# Stepwise mutation of a nanobody against a phage tail assembly chaperone-like protein

The target was a phage tail assembly chaperone-like domain-containing protein, possibly a single domain of it. The binder was a 115-residue nanobody, numbered sequentially along its chain rather than by an antibody scheme.

Target sequence: MAKLRVLTKEERIRRAWAALRAERNRRLADADWIVVRAYERGEPVPEEWANYRQALRDLPGILTDEQVLAGDVPWPVRPDETTKEKIGGGAP

Starting nanobody: QVQLVESGGALVQPGGSLRLSCAASGFTVSNYIMRWYRQAPGKEREWVAGMSVKGVVISYEDSVKGRFTISRDDARNTVYLQMNSLKPEDTAVYYCNVGEKPDYWGQGTQVTVSS

The two are predicted to dock like this:
């Protein structure tokens, strides 16, 4: 039976970073299709998608404990979610 | 052979502005995470701002948001920190850093904000 207890600051930080990395990994996985498509076509991954995926990998290197605890994370925007073209022609 | 050289630090009055430069050699700045840190006397070095590869994502420490801007000039292979509305608590030695861990540091540039 799980007991109610107050998490230490260190435990809260550890859990917050684990959650950040899990969400980052989920977003990377959601963008795996562009890598598979590029591979099947014998083409490089499109630059905007390669940049998006790299930005996801970079996030842990540009955040503080306090930003992660607060959920103040500057998630990169997917290339298919730019404000310019969101009408009817989205990603697969 | 990686080298980072910070410059542009000066004595300025509260409310003033400075632009710091971090000239890099041995690598292309746009291909790496680039960061600014600062260290005030008697304090630990603290992160100030960071820029992801290709500048896709930029983040700032809360006390400098809206006042400081990280940027880069790829032709000069240089990263900048534009500091506006400077306060006495911004007094520190400012360092730039490259990579996923803080392995490469310059010698720093002194910023002093004082009447």
């Amino acid at each position: 039976m799980a007991k109610l207890r107050v998490l230490t600051k260190e435990e809260r930080i550890r859990r917050a970073w684990a959650a950040l990395r899990a969400e980052r990994n989920r977003r990377l996985a959601d963008a795996d299709w562009i890598v598979v498509r590029a591979y099947e076509r014998g083409e490089p991954v499109p630059e905007e998608w390669a940049n998006y995926r790299q930005a996801l990998r970079d996030l842990p290197g540009i955040l503080t404990d306090e930003q992660v605890l607060a959920g103040d994370v500057p998630w990169p925007v997917r290339p298919d979610e730019t404000t310019k073209e969101k009408i009817g022609g989205g990603a697969p | 052979q990686v080298q980072l050289v910070e410059s542009g630090g000066a004595l300025v009055q509260p409310g003033g502005s400075l632009r710091l430069s971090c000239a890099a050699s041995g690598f292309t700045v746009s291909n790496y995470i680039m960061r600014w840190y600062r260290q005030a006397p008697g304090k630990e070095r603290e992160w100030v701002a960071g820029m992801s590869v290709k500048g896709v994502v930029i983040s700032y420490e809360d006390s400098v948001k809206g006042r400081f801007t990280i940027s880069r000039d790829d032709a000069r292979n240089t990263v900048y920190l534009q500091m506006n509305s400077l306060k006495p608590e911004d007094t520190a030695v400012y360092y730039c850093n490259v990579g996923e861990k803080p392995d490469y540091w310059g010698q720093g540039t002194q910023v002093t904000v004082s009447s």

The site comprised a helical stretch of the target from N51 to I62, together with Q67 and nearby loop residues including T64, P74 and P76. The starting nanobody met it through CDR2, parts of CDR1 and adjacent framework. All structures and rankings were computed, and none was measured in an experiment. Each step was compared with the reference, the best design up to that point.

## Step 1: I to V at position 33 and K to F at position 54

This pair ranked far lower than the starting design. The binder's I33 (CDR1) had rested against target D58, and K54 (CDR2) against target N51. The variant could not be placed reliably, and neither mutation could be blamed alone.

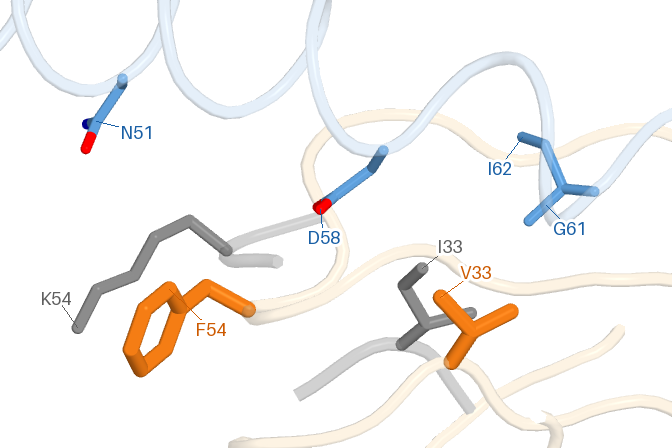
Positions 33 (I to V) and 54 (K to F) near target N51 and D58, with old side chains in gray, new ones in orange and target residues in blue. Each close-up shows one of several predicted models, with close polar atoms joined by dashes; the text counts only contacts that most of the models share.

## Step 2: V to R at position 53 and K to Y at position 54

The ranking was essentially unchanged, so the reference stayed. In CDR2, R53 kept valine's packing and backbone hydrogen bond and added a salt bridge to target D58. Y54 touched target Q54 as well as N51. Together, the extra contacts brought no net benefit.

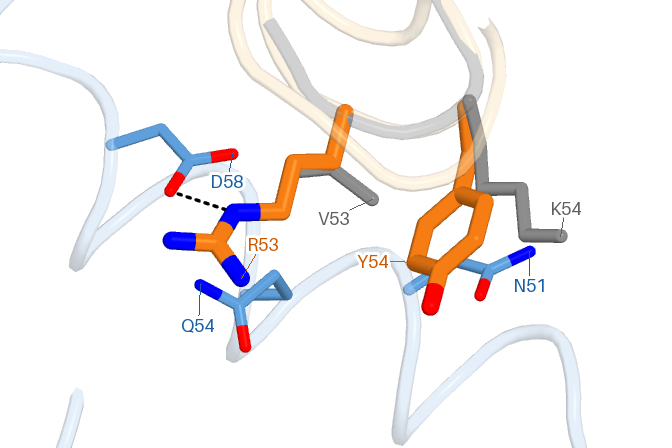
Positions 53 (V to R) and 54 (K to Y) with target N51, Q54 and D58.

## Step 3: V to T at position 56

The variant ranked lower. The binder's V56, in CDR2, had lain against target N51 and A55, whereas threonine yielded no dependable binding arrangement. The two residues are similar in shape, suggesting that a hydroxyl suited this spot less well than a methyl.

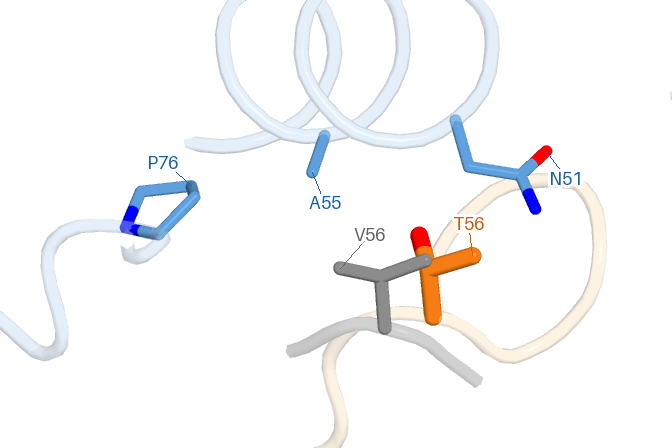
V to T at position 56, beside target N51 and A55.

## Step 4: S to V at position 52

This mutation ranked higher and became the reference. Serine in this CDR2 position had touched only target D58, while valine also reached A55 and I62, probably filling a partly nonpolar gap. Its binder neighbours adjusted: V53 traded packing against D58 for A55, and V56 lost contact with N51.

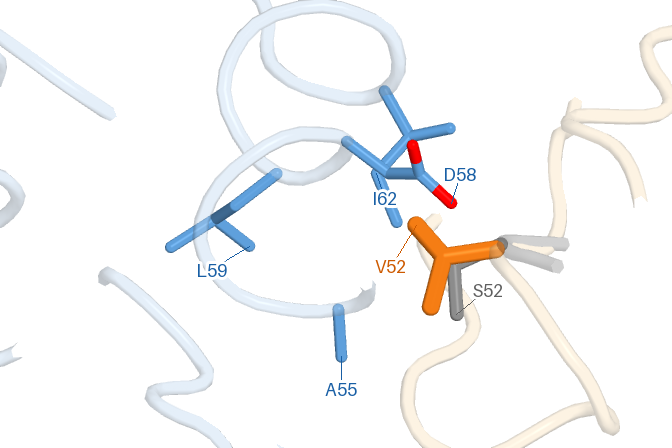
S to V at position 52, among target A55, D58 and I62.

## Step 5: R to K at position 35

Lysine ranked lower than the reference. The binder's R35, in CDR1, had hydrogen-bonded to the backbone of target G61, but K35 only grazed G61 and I62. Positive charge alone was apparently insufficient without arginine's reach and bonding geometry.

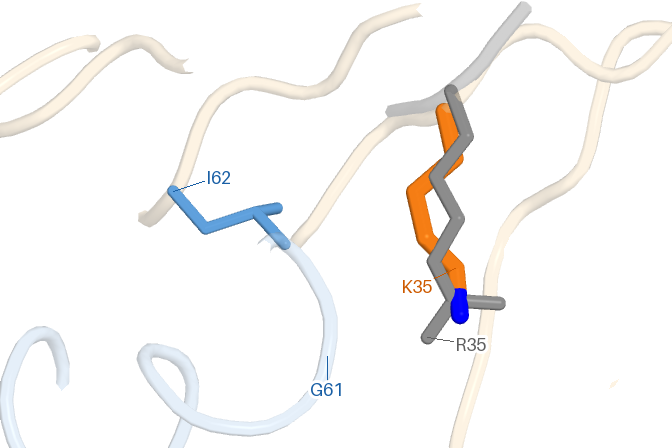
R to K at position 35, facing target G61 and I62.

## Step 6: G to R at position 50

The design ranked far lower. The binder's G50, in CDR2, had made only slight contact with target I62, and with arginine the complex was no longer predicted with confidence. There was probably too little room for a long, charged side chain.

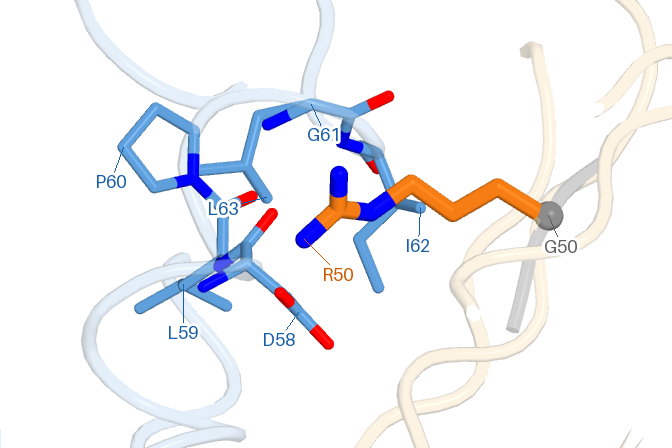
G to R at position 50, overlaid on the earlier pose near target D58, G61 and I62.

## Step 7: R to L at position 35

Leucine also ranked far lower than the reference, and left the binder's placement uncertain. Its nonpolar side chain could not reproduce arginine's hydrogen bond to the target G61 backbone, a plausible contributor to the drop.

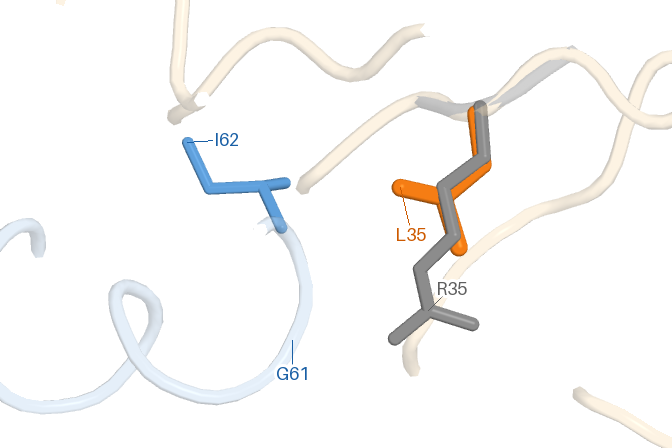
R to L at position 35, overlaid on the earlier pose beside target G61 and I62.

## Step 8: V to K at position 52

This variant fell far lower in the ranking. The binder's V52 had nestled among target A55, D58 and I62, but no reliable arrangement emerged with lysine. Despite the nearby acidic D58, the space seemed to call for a compact, uncharged residue.

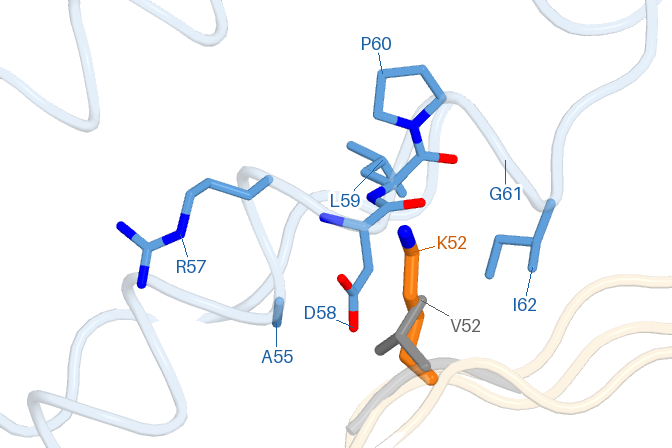
V to K at position 52, overlaid on the earlier pose among target A55, D58 and I62.

## Step 9: V to A at position 53 and I to T at position 58

These CDR2 mutations ranked higher, and both were carried forward. A53 gave up valine's packing against target N51, Q54 and A55 but kept the backbone hydrogen bond to D58. The binder's T58 brushed target I62, as isoleucine had, and also P74. The contacts did not explain the gain, and neither mutation was tested alone.

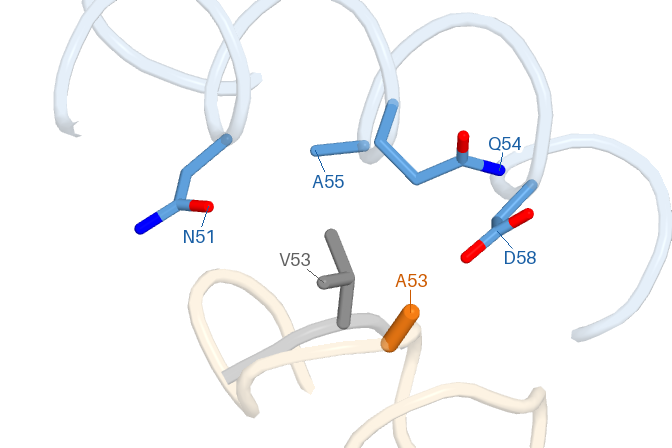
V to A at position 53, with target N51, Q54, A55 and D58.

## Step 10: R to W at position 35 and K to M at position 54

The combination ranked far lower. Yet the binder's W35 still hydrogen-bonded to the target G61 backbone, and M54 still touched target N51. These contacts left the drop unexplained. Tryptophan's bulk or the removal of two positive charges may have mattered.

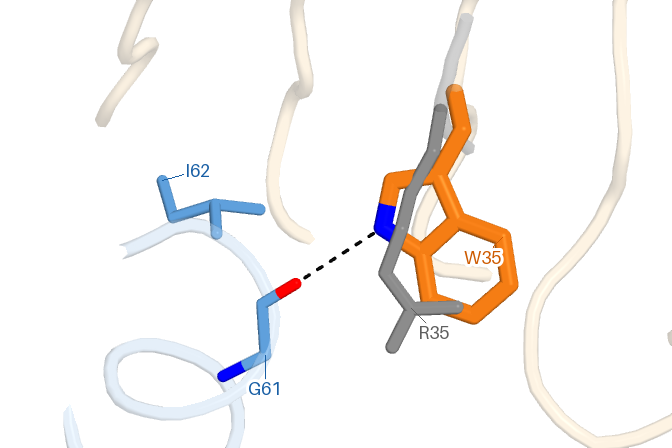
R to W at position 35, next to target G61 and I62.

## Step 11: V to I at position 56 and S to Y at position 59

The result ranked far lower, with no trustworthy placement. The binder's V56 had touched target A55, while S59, also in CDR2, had packed against target I62 and hydrogen-bonded to its backbone and to Q67. Tyrosine may have crowded this junction, although the isoleucine could also have contributed.

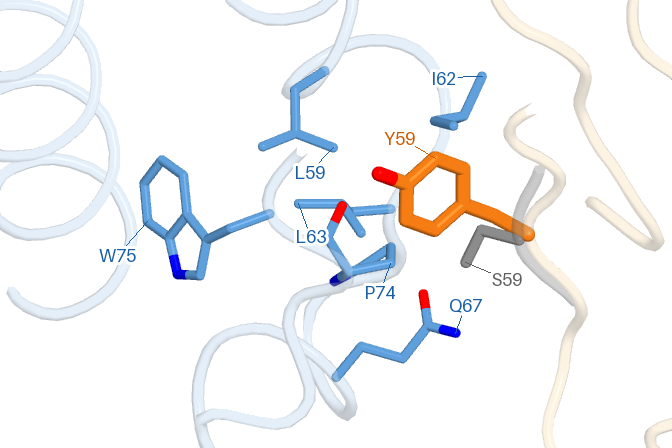
S to Y at position 59, overlaid on the earlier pose near target I62, Q67 and P74.

## Step 12: A to F at position 53

Phenylalanine ranked about level with the reference and was not retained. It kept the backbone hydrogen bond to target D58 and added packing against N51 and Q54, while the binder's V57 lost contact with target P74. Position 53 appeared tolerant, presumably because its hydrogen bond came from the main chain.

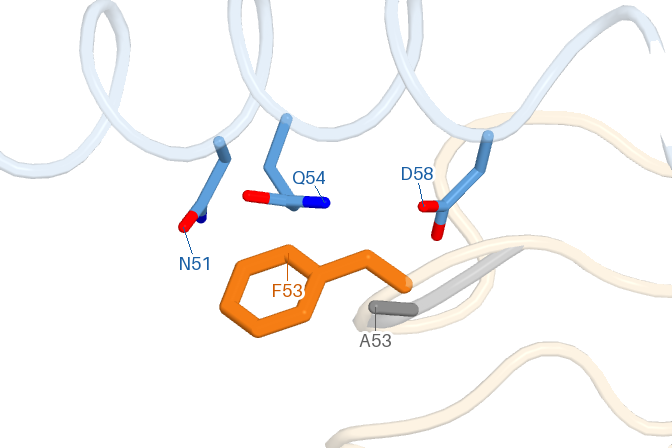
A to F at position 53, with target N51, Q54 and D58.

## Step 13: S to N at position 59

Asparagine ranked higher and entered the reference. It preserved serine's hydrogen bonds to the target I62 backbone and Q67, and extended its packing from I62 to P74. The binder's framework residue D62 also gained a hydrogen bond to Q67. A slightly longer, neutral polar side chain seemed to fill the junction better.

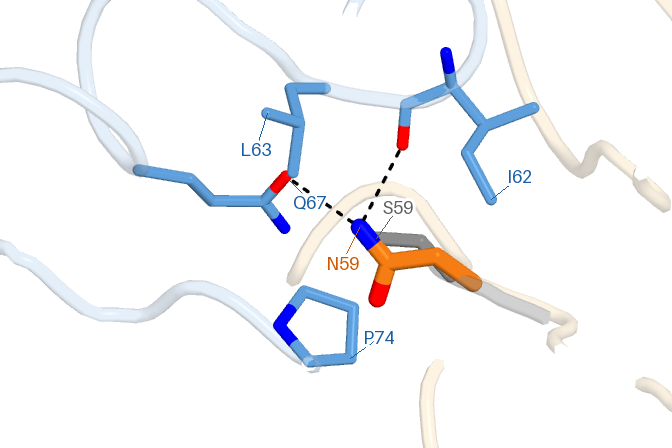
S to N at position 59, among target I62, Q67 and P74.

## Step 14: A to Y at position 53 and N to Y at position 59

The two tyrosines ranked far lower. The binder's A53 had bonded through its backbone to target D58, and N59 to target I62 and Q67, but the variant's position was unresolved. Because position 53 had accepted an aromatic ring in step 12, Y59 was the likelier cause, though it was not isolated.

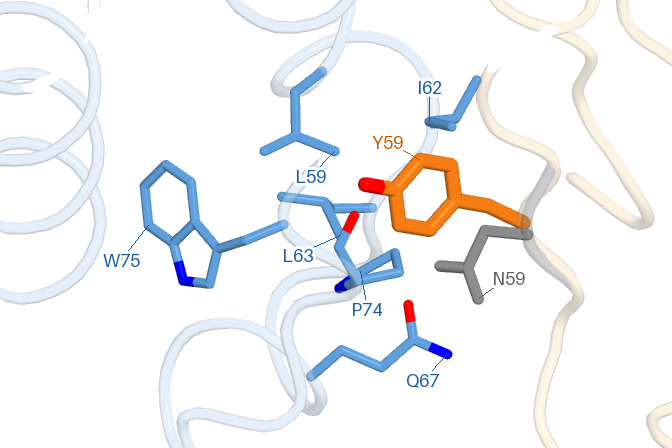
N to Y at position 59, overlaid on the earlier pose near target I62, Q67 and P74.

## Step 15: S to R at position 30 and N to S at position 59

This design ranked lower. In CDR1, where S30 had made no consistent contact, R30 formed a salt bridge with target E47. S59 kept asparagine's hydrogen bonds but lost target P74, and the bond from binder D62 to target Q67 disappeared. The salt bridge apparently did not compensate for undoing step 13.

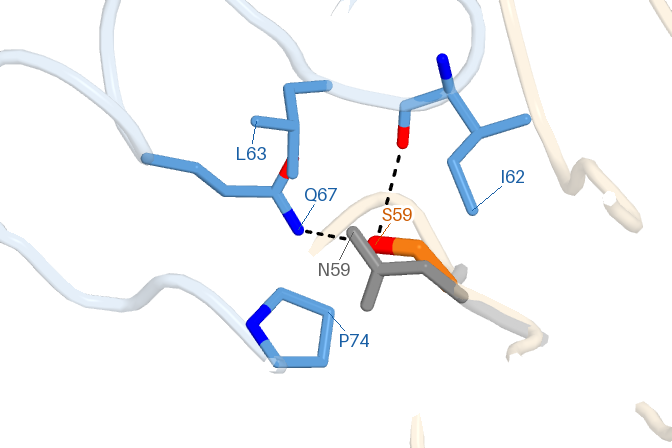
N to S at position 59, with target I62, Q67 and P74.

## Step 16: V to K at position 57

With lysine here, the binder ranked far lower and could not be positioned with confidence. Its V57, in CDR2, had sat against target I62, P74 and P76. This nonpolar patch was probably a poor environment for a charged group.

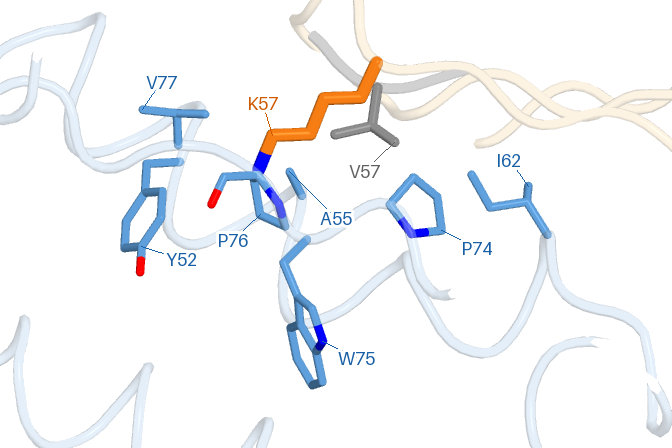
V to K at position 57, overlaid on the earlier pose against target I62, P74 and P76.

## Step 17: V to T at position 52 and G to K at position 99

The pair ranked higher and formed the new reference. T52, compact and branched like valine, kept contact with target D58 and I62 but lost A55. In CDR3, K99 lay against target G61, where glycine had made no lasting contact. Target D72 lost both its salt bridge with binder K65 and its unfavorable proximity to binder D62. The gain could not be assigned to either mutation.

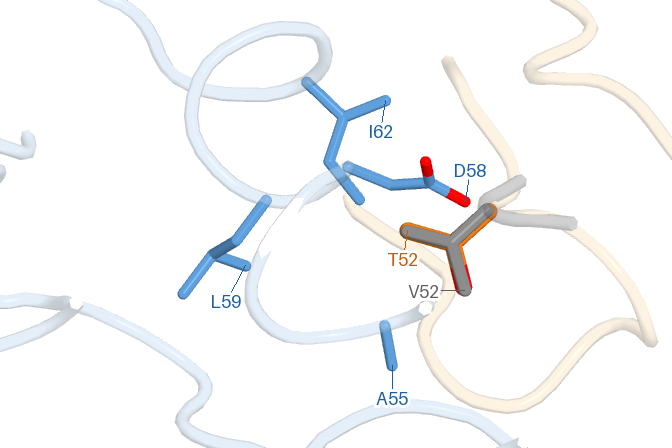
V to T at position 52, among target A55, D58 and I62.

## Step 18: A to F at position 53 and N to D at position 59

This variant ranked far lower and gave no credible arrangement to compare with A53's bond to target D58 or N59's bonds to target I62 and Q67. F53 alone had made little difference in an earlier reference, which pointed toward D59. Aspartate resembles asparagine in shape but is charged and lacks its hydrogen-bond donor.

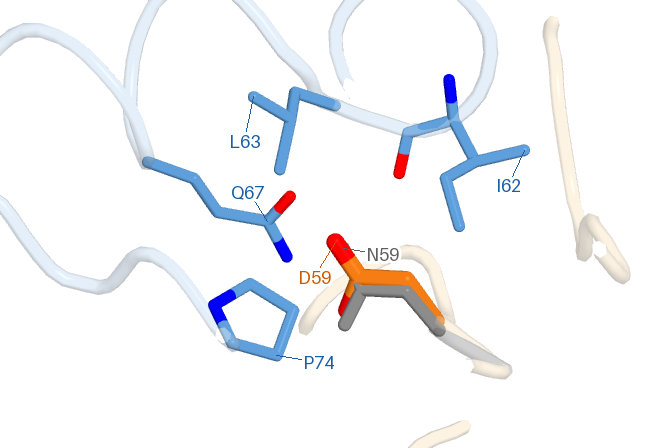
N to D at position 59, overlaid on the earlier pose near target I62, Q67 and P74.

## The final design and the target's preferences

The design from step 17 was the best overall. It ranked far higher than the start and had a confidently predicted interface, carrying T52, A53, T58, N59 and K99 as its mutations.

Final nanobody: QVQLVESGGALVQPGGSLRLSCAASGFTVSNYIMRWYRQAPGKEREWVAGMTAKGVVTNYEDSVKGRFTISRDDARNTVYLQMNSLKPEDTAVYYCNVKEKPDYWGQGTQVTVSS

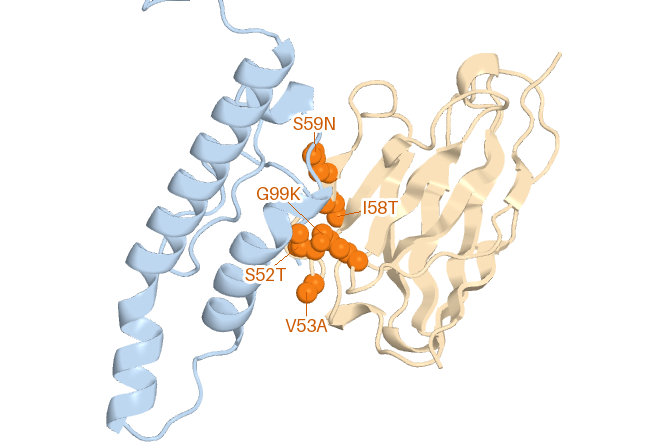
The final complex, with the target in pale blue, the binder in pale orange and side chains that differ from the start as orange spheres.

The predictions favored a close fit around target I62, mostly supplied by CDR2. They preferred a compact, branched residue at binder position 52, valine at 56 against target N51 and A55, and valine at 57 against target I62, P74 and P76. At 59 they favored asparagine, a neutral partner for the target I62 backbone and Q67. Arginine at 35, bonded to the target G61 backbone, outranked every design that replaced it.

Binder position 53 accepted varied side chains while its backbone bonded to target D58. T58 and K99 appeared only in favorable pairs, so their individual value remained uncertain. The binder's framework completed the modelled interface, with W47 against target I62 and T64, and Y60 and D62 bonded to target Q67.

The predictions argued against long, charged residues at binder positions 50, 52 and 57, against threonine at 56 and, from paired mutations only, against tyrosine or aspartate at 59. Designs that added salt bridges did not rank higher, and the target appeared to reward snug packing and well-placed hydrogen bonds instead.